Scientist: The target is a response regulator transcription factor from Bacillaceae, and the site is a largely helical surface bordered by loops. Our binder is an 82-residue minibinder.

The target sequence is: MIAEESAMLNTTECLIVHMIANELPNKVIAAELNYSQRMVEYHINKISRKLNVHTRVGIIVKAYENNILHKKNATL

The starting binder is: QDLLDRFIAIAVAVVRSEPDPSRARHEFRRRLREAGLGGASPGALSPPQILFMVRMLVRRRPDLSDAAAAREARRILERLQQ

A model of the two together, with the target as the first chain:
Amino acid sequence: MIAEESAMLNTTECLIVHMIANELPNKVIAAELNYSQRMVEYHINKISRKLNVHTRVGIIVKAYENNILHKKNATL
Amino acid sequence: QDLLDRFIAIAVAVVRSEPDPSRARHEFRRRLREAGLGGASPGALSPPQILFMVRMLVRRRPDLSDAAAAREARRILERLQQ
């Protein structure tokens, strides 16, 4: 059975989306959050599945559609 | 949240005193331990996540006072939780 997709991101996932919108590479995201790069990849893959997208650009487009990002708060 | 506000206030002070992100992360951990907050959870975001949020805010709005920056950081966190 395929796991159900969800557009509901938790707070950490929303923060990572904002970091992606700020064009931070995974290495920098990992350093900022005290994660391994593999952990960052895991979270990004989970975000992609929840948003039903395949790329970092796709994440950002879908995040705007779902009101995770807004024009005035794309940066923190 | 009284506890979250304490984490944010410390994060604002650290970001202002330590522009280098690596040094700021070390200093933040140190100050949290000294304040007795080393094992405390501030809520939905971890301490490193709070520090990152505050750094981005202070970089975007260097004109804000520490108190105003803390208030704005609190509002950003509330938006992230909706």

Colleague: Every structure and binding effect we discuss is computed, and none is measured. We compare each candidate with the baseline, the best design so far. The starting binder has no reliable placement on the target.

Scientist: What happens with A44Q, in a binder loop, and M56Y, in helix 3?

Colleague: That candidate comes out behind in the prediction. Both mutations add bulk and hydrogen-bonding groups, but neither design docks convincingly, so contacts cannot explain the difference.

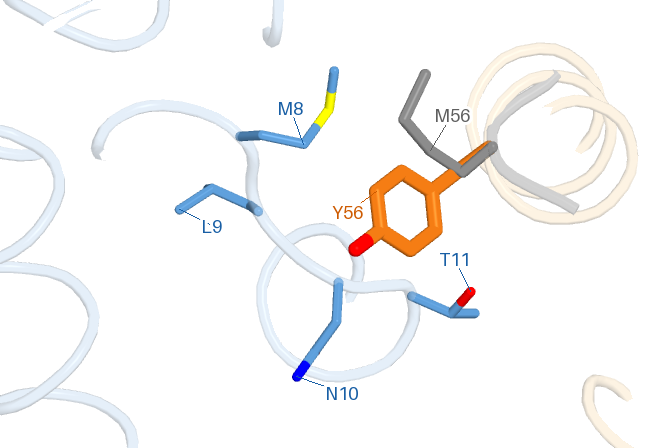
M56Y near target Met8, Leu9, Asn10 and Thr11, with the old side chain overlaid in gray, the new one in orange and target residues in blue. Dashes in these pictures mark polar contacts in a single prediction; a bond that most other predictions lack is treated as absent in the text.

Scientist: How about P21L in helix 2, A44V in the loop and P48V in helix 3?

Colleague: The predicted effect is negative. These hydrophobic replacements leave the binder's placement uncertain, so there is no interface to interpret. We keep the starting design.

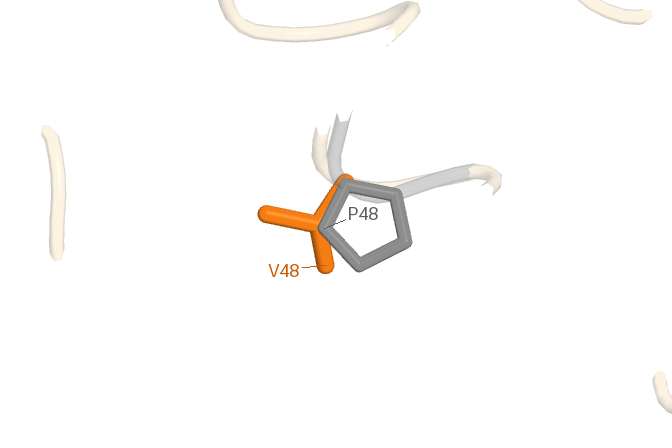
The binder's P48V mutation, with no target residue near enough to draw.

Scientist: And Q49P and F52Y in helix 3, with Q81E in helix 4?

Colleague: The modelled interaction gets much stronger, and all three enter the baseline. A defined interface appears: binder Pro49 rests against target Leu33, while binder Tyr52 contacts target His18, Met19 and Glu32 and hydrogen-bonds to that histidine. Binder Glu81 only grazes target Thr11. Proline's compact ring plausibly suits the leucine, and tyrosine offers a hydroxyl that phenylalanine lacks, but no mutation can take the credit alone.

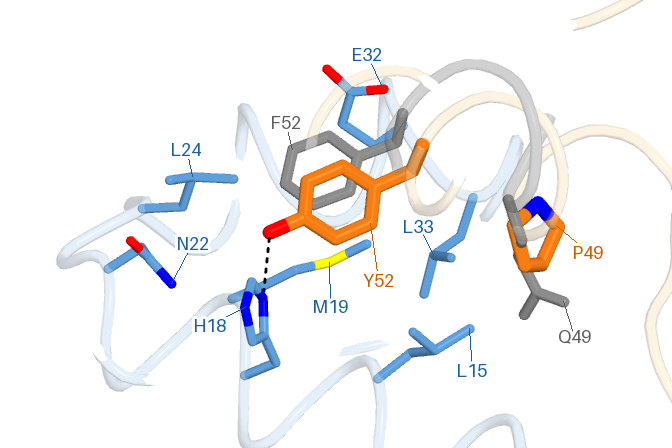
F52Y and Q49P among target Leu15, His18, Met19, Glu32 and Leu33.

Scientist: What do M53V and R55A do, both in helix 3?

Colleague: They are predicted to destabilize the complex severely. In the baseline, binder Met53 lies against target Leu15, and binder Arg55 forms a salt bridge with target Glu32. Valine has less reach and alanine has no charge, so either could explain why the docking becomes uncertain.

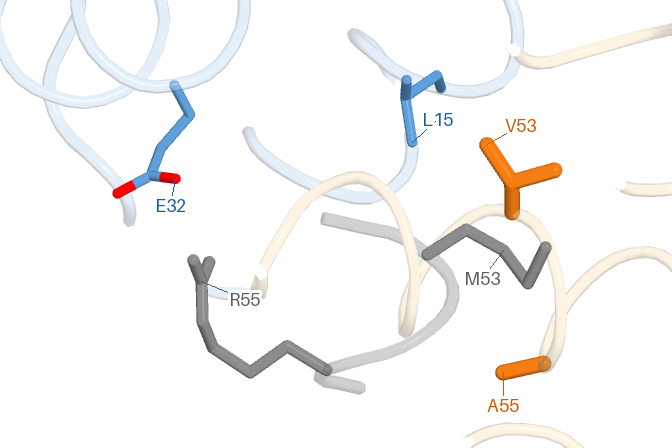
M53V and R55A with target Leu15 and Glu32.

Scientist: What about A24S in helix 2 and A40E in the loop?

Colleague: The pair is predicted to be helpful and is carried forward. Neither position holds a steady target contact, before or after. Elsewhere, binder Arg25 gains packing against target Glu32, while binder Leu45 loses it against target Leu15. The benefit may be indirect, and the contacts do not settle its cause.

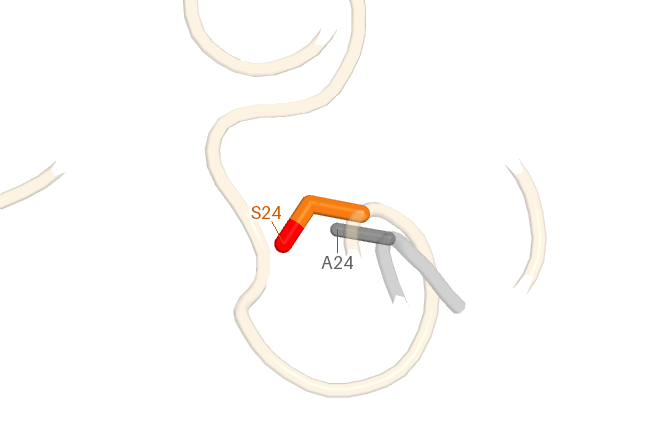
The binder's A24S mutation, with no target residue close enough to show.

Scientist: Suppose we make R60E in helix 3, R79I in helix 4 and Q82E at the tail.

Colleague: That falls far behind in the prediction and has no dependable placement. Beforehand, binder Arg60 contacts target Thr75, binder Arg79 hydrogen-bonds to the backbone of target Leu76, and binder Gln82 brushes target Met8. An isoleucine side chain cannot donate that bond, and the shift toward negative charge may also matter.

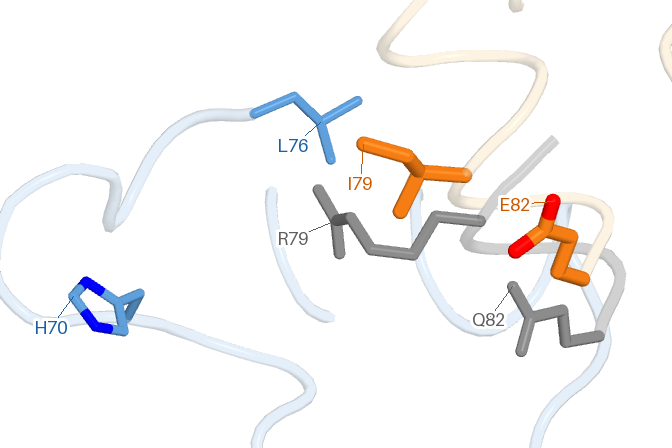
R79I and Q82E with target His70 and Leu76.

Scientist: How does R25T in helix 2 fare with P49A, Y52R and R55N?

Colleague: The combination is predicted to be very harmful, leaving the binding arrangement unresolved. Binder Arg25 and Arg55 both pair with target Glu32 in the baseline, and the former also hydrogen-bonds to the backbone of target Ala31. Short, neutral replacements cannot keep those salt bridges. The binder also loses the rings at 49 and 52, so several causes are plausible.

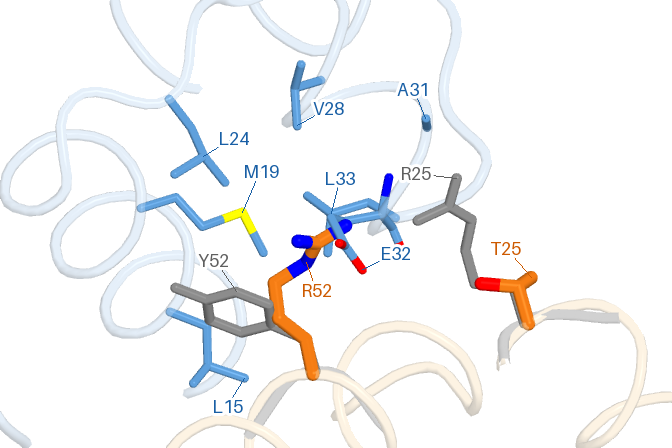
Y52R and R25T overlaid on the baseline pose, near target Met19, Ala31, Glu32 and Leu33.

Scientist: And P48A, R79S and E81K?

Colleague: The modelled interaction gets much weaker. Binder Ala48 keeps proline's contact with target Leu33, and binder Lys81 still skims target Thr11, but binder Ser79 loses the bond to target Leu76. Binder Tyr52 and Met56 also let go of target His18. New contacts, including a hydrogen bond from binder Arg60 to the target's Leu76 backbone, apparently fail to compensate.

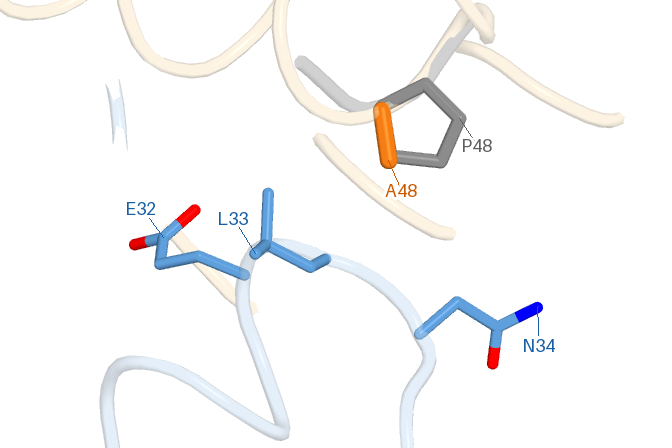
P48A beside target Glu32, Leu33 and Asn34.

Scientist: What follows from L45I in the loop, together with R55H and E81D?

Colleague: The predicted effect is strongly negative, and no clear pose remains. Baseline Leu45 sits against target Thr11 and Thr12, where isoleucine's different branching may fit less well. Aspartate shortens a side chain that hardly reaches target Thr11 already. Histidine, short and mostly neutral, is probably a poor substitute in the salt bridge to target Glu32.

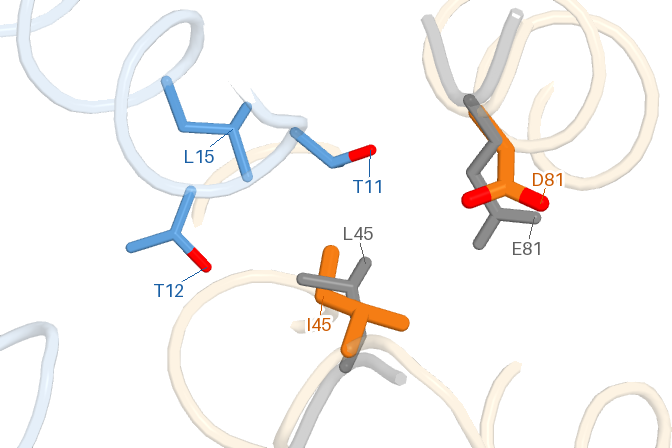
L45I and E81D with target Thr11, Thr12 and Leu15.

Scientist: Take R25Q, P48D, M53Y and R55K together.

Colleague: They come out far behind in the prediction, with the binder docked differently. Binder Tyr53 keeps methionine's contact with target Leu15, reaches target Met19 and hydrogen-bonds to target Glu32. However, binder Gln25 and Lys55 make no steady contact, and position 48 trades packing against target Leu33 for a faint touch on target Thr11. Keeping a positive charge at 55 does not preserve the salt bridge in this combination.

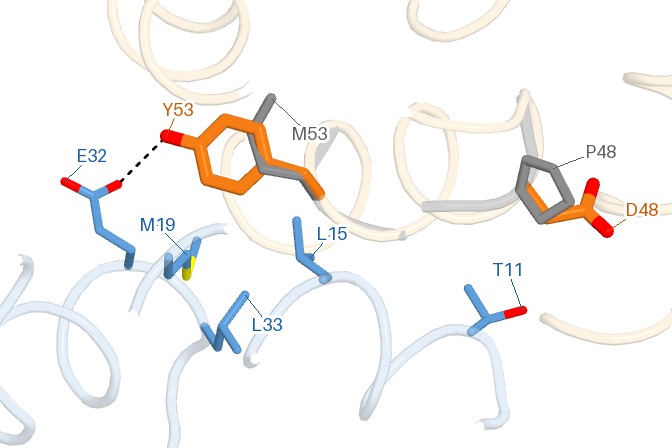
M53Y and P48D near target Thr11, Leu15, Met19, Glu32 and Leu33, with the old binder overlaid.

Scientist: What about A13E in helix 1 and L77I in helix 4?

Colleague: They are predicted to destabilize the complex. Binder position 13 has no steady contact either way, and Ile77 loses leucine's glancing touch on target Thr11. Binder Pro48 and Tyr52 actually gain packing, so the contacts offer no clear explanation.

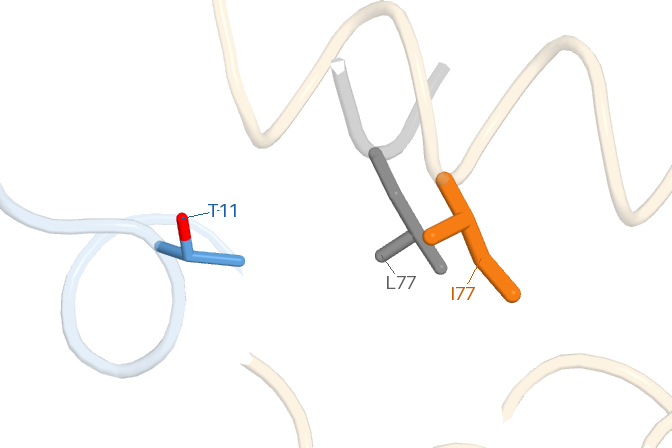
L77I with target Thr11.

Scientist: And Y52I, with L80Y in helix 4 and Q82F?

Colleague: The modelled interaction weakens sharply, and the placement becomes unreliable. Isoleucine has neither the aromatic face of binder Tyr52 nor its hydroxyl for bonding to target His18. Binder Leu80 nestles against target Thr11, Cys14 and Leu76, where tyrosine may be too bulky. Binder Gln82 has only a marginal contact to lose.

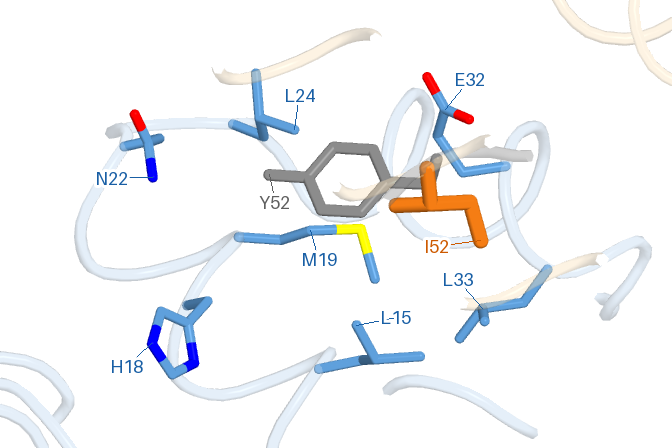
Y52I among target Leu15, His18, Met19, Leu24 and Glu32.

Scientist: What if helix 3 takes P48A, Y52W and M53H?

Colleague: That is predicted to be highly harmful, with no trustworthy docking. Tryptophan may crowd the space that tyrosine fills beside target His18, Met19 and Glu32. Histidine replaces a nonpolar partner of target Leu15 with a polar ring, and alanine offers target Leu33 less surface. Their separate effects are unknown.

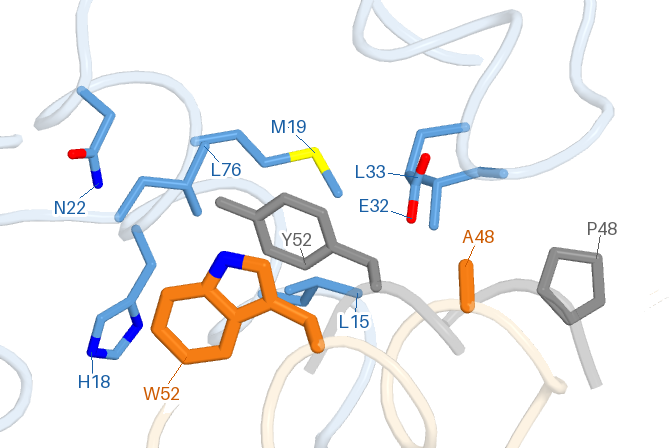
Y52W and P48A near target Leu15, His18, Met19, Glu32 and Leu33.

Scientist: How do R25W, P49W, R79F and L80F compare?

Colleague: They are predicted to destabilize the complex greatly, and the binder has no settled position. Aromatic replacements give up the charged groups that reach target Glu32 and the target's backbone. The larger rings at binder positions 49 and 80 may also overfill spaces beside target Leu33 and Cys14.

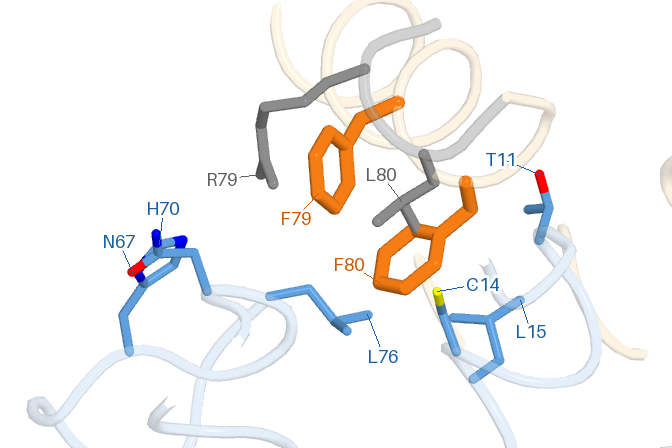
L80F and R79F overlaid on the baseline pose, near target Thr11, Cys14, Leu15, His70 and Leu76.

Scientist: What about Q1P at the amino terminus, V15S in helix 1, M53I and L77I?

Colleague: This candidate comes out ahead in the prediction and becomes the baseline. Binder Ile53 keeps the contact with target Leu15, which binder Pro49 and Tyr52 now share, and binder Pro48 reaches target Asn34. Binder positions 1, 15 and 77 make no steady contact. Closer packing around target Leu15 may outweigh the losses: binder Tyr52 leaves target His18, and binder Arg25 loses packing against target Glu32 while keeping the salt bridge. L77I has now appeared in both a gain and a loss, so its own effect is unclear.

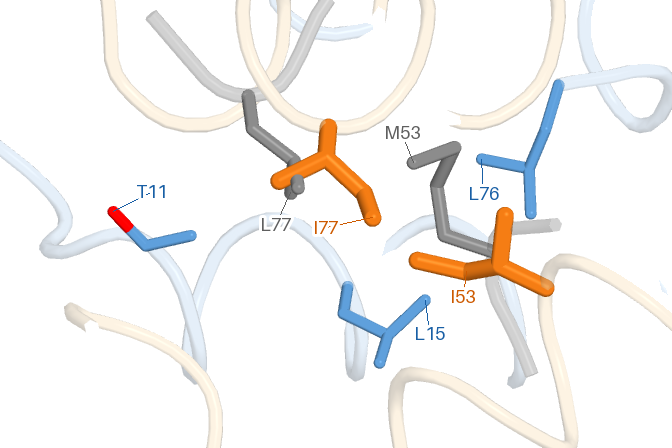
M53I and L77I with target Thr11, Leu15 and Leu76.

Scientist: And R25Y, L45A and E81Q?

Colleague: The predicted effect is heavily negative, and the pose shifts. Binder Tyr25 lies against target Asn34, giving up arginine's links to target Ala31 and Glu32. Binder Ala45 still meets target Thr11, but Gln81 only brushes it. Binder Pro49 and Tyr52 lose target Leu33 and Leu24, respectively, and new contacts elsewhere apparently cannot make up the difference. This fits an anchoring role for binder Arg25 without isolating it.

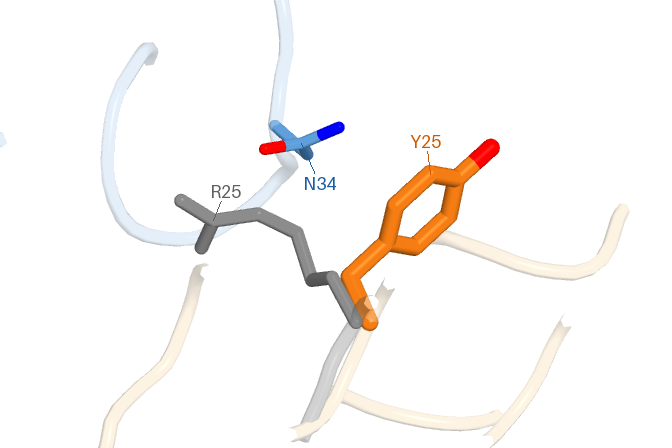
R25Y beside target Asn34, with the old binder overlaid.

Scientist: What happens with A13E, the loop mutation S41E, and I76A in helix 4?

Colleague: They are predicted to be harmless, with essentially no change, so the baseline stays. Binder positions 13 and 41 have no steady contact before or after. Binder Ala76 still meets target Leu76, as isoleucine does, and binder Ile53 now reaches it too, perhaps offsetting the smaller side chain.

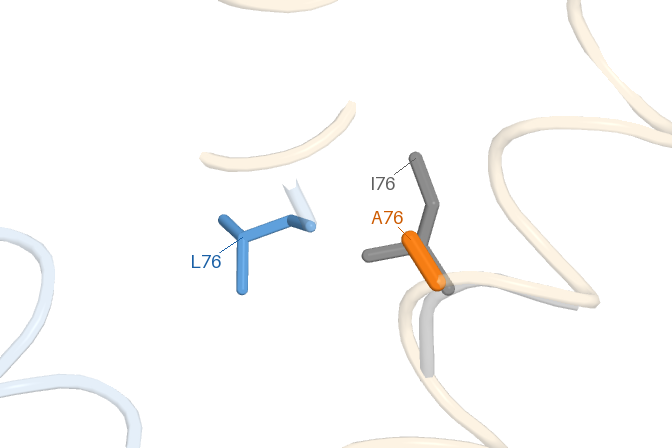
The binder's I76A mutation beside target Leu76.

Scientist: Which design is best overall?

Colleague: The one carrying Q1P, V15S, A24S, A40E, Q49P, F52Y, M53I, L77I and Q81E. It comes out far ahead of the start in the prediction, with a confidently modelled interface.

Its sequence is: PDLLDRFIAIAVAVSRSEPDPSRSRHEFRRRLREAGLGGESPGALSPPPILYIVRMLVRRRPDLSDAAAAREARRIIERLEQ

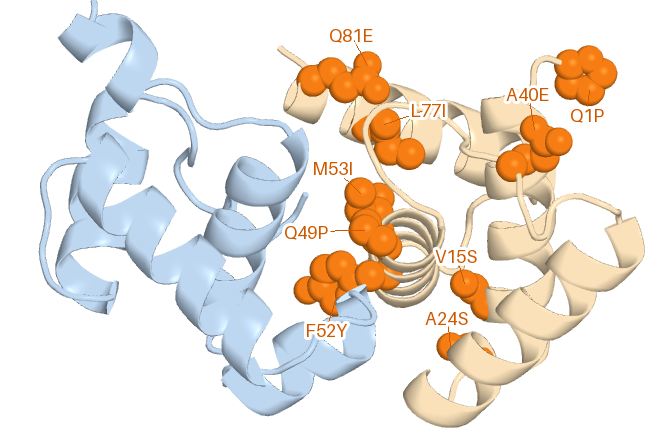
The whole final complex, with the target in pale blue, the binder in pale orange and side chains that differ from the start as orange spheres.

Scientist: So what does this target want from a binder?

Colleague: The predictions favor compact nonpolar side chains on helix 3, with binder Pro48, Pro49 and Ile53 together covering target Leu15 and Leu33. Beside them, binder Tyr52 spans target Leu15, Met19, Leu24 and Glu32, and its hydrogen bond to target His18 appears dispensable. Arginines at binder positions 25 and 55 supply the reach and charge to pair with target Glu32. Binder Leu80 covers target Cys14, Leu15 and Leu76, while binder Ala44, Leu45 and Glu81 gather around target Thr11. Binder position 76 seems to accept isoleucine or alanine.

The predictions disfavor combinations that remove those arginines or binder Arg79, replace Tyr52, or put aromatic rings at 49, 53 or 80. Because every candidate changes several residues, each of these single-position preferences remains an inference.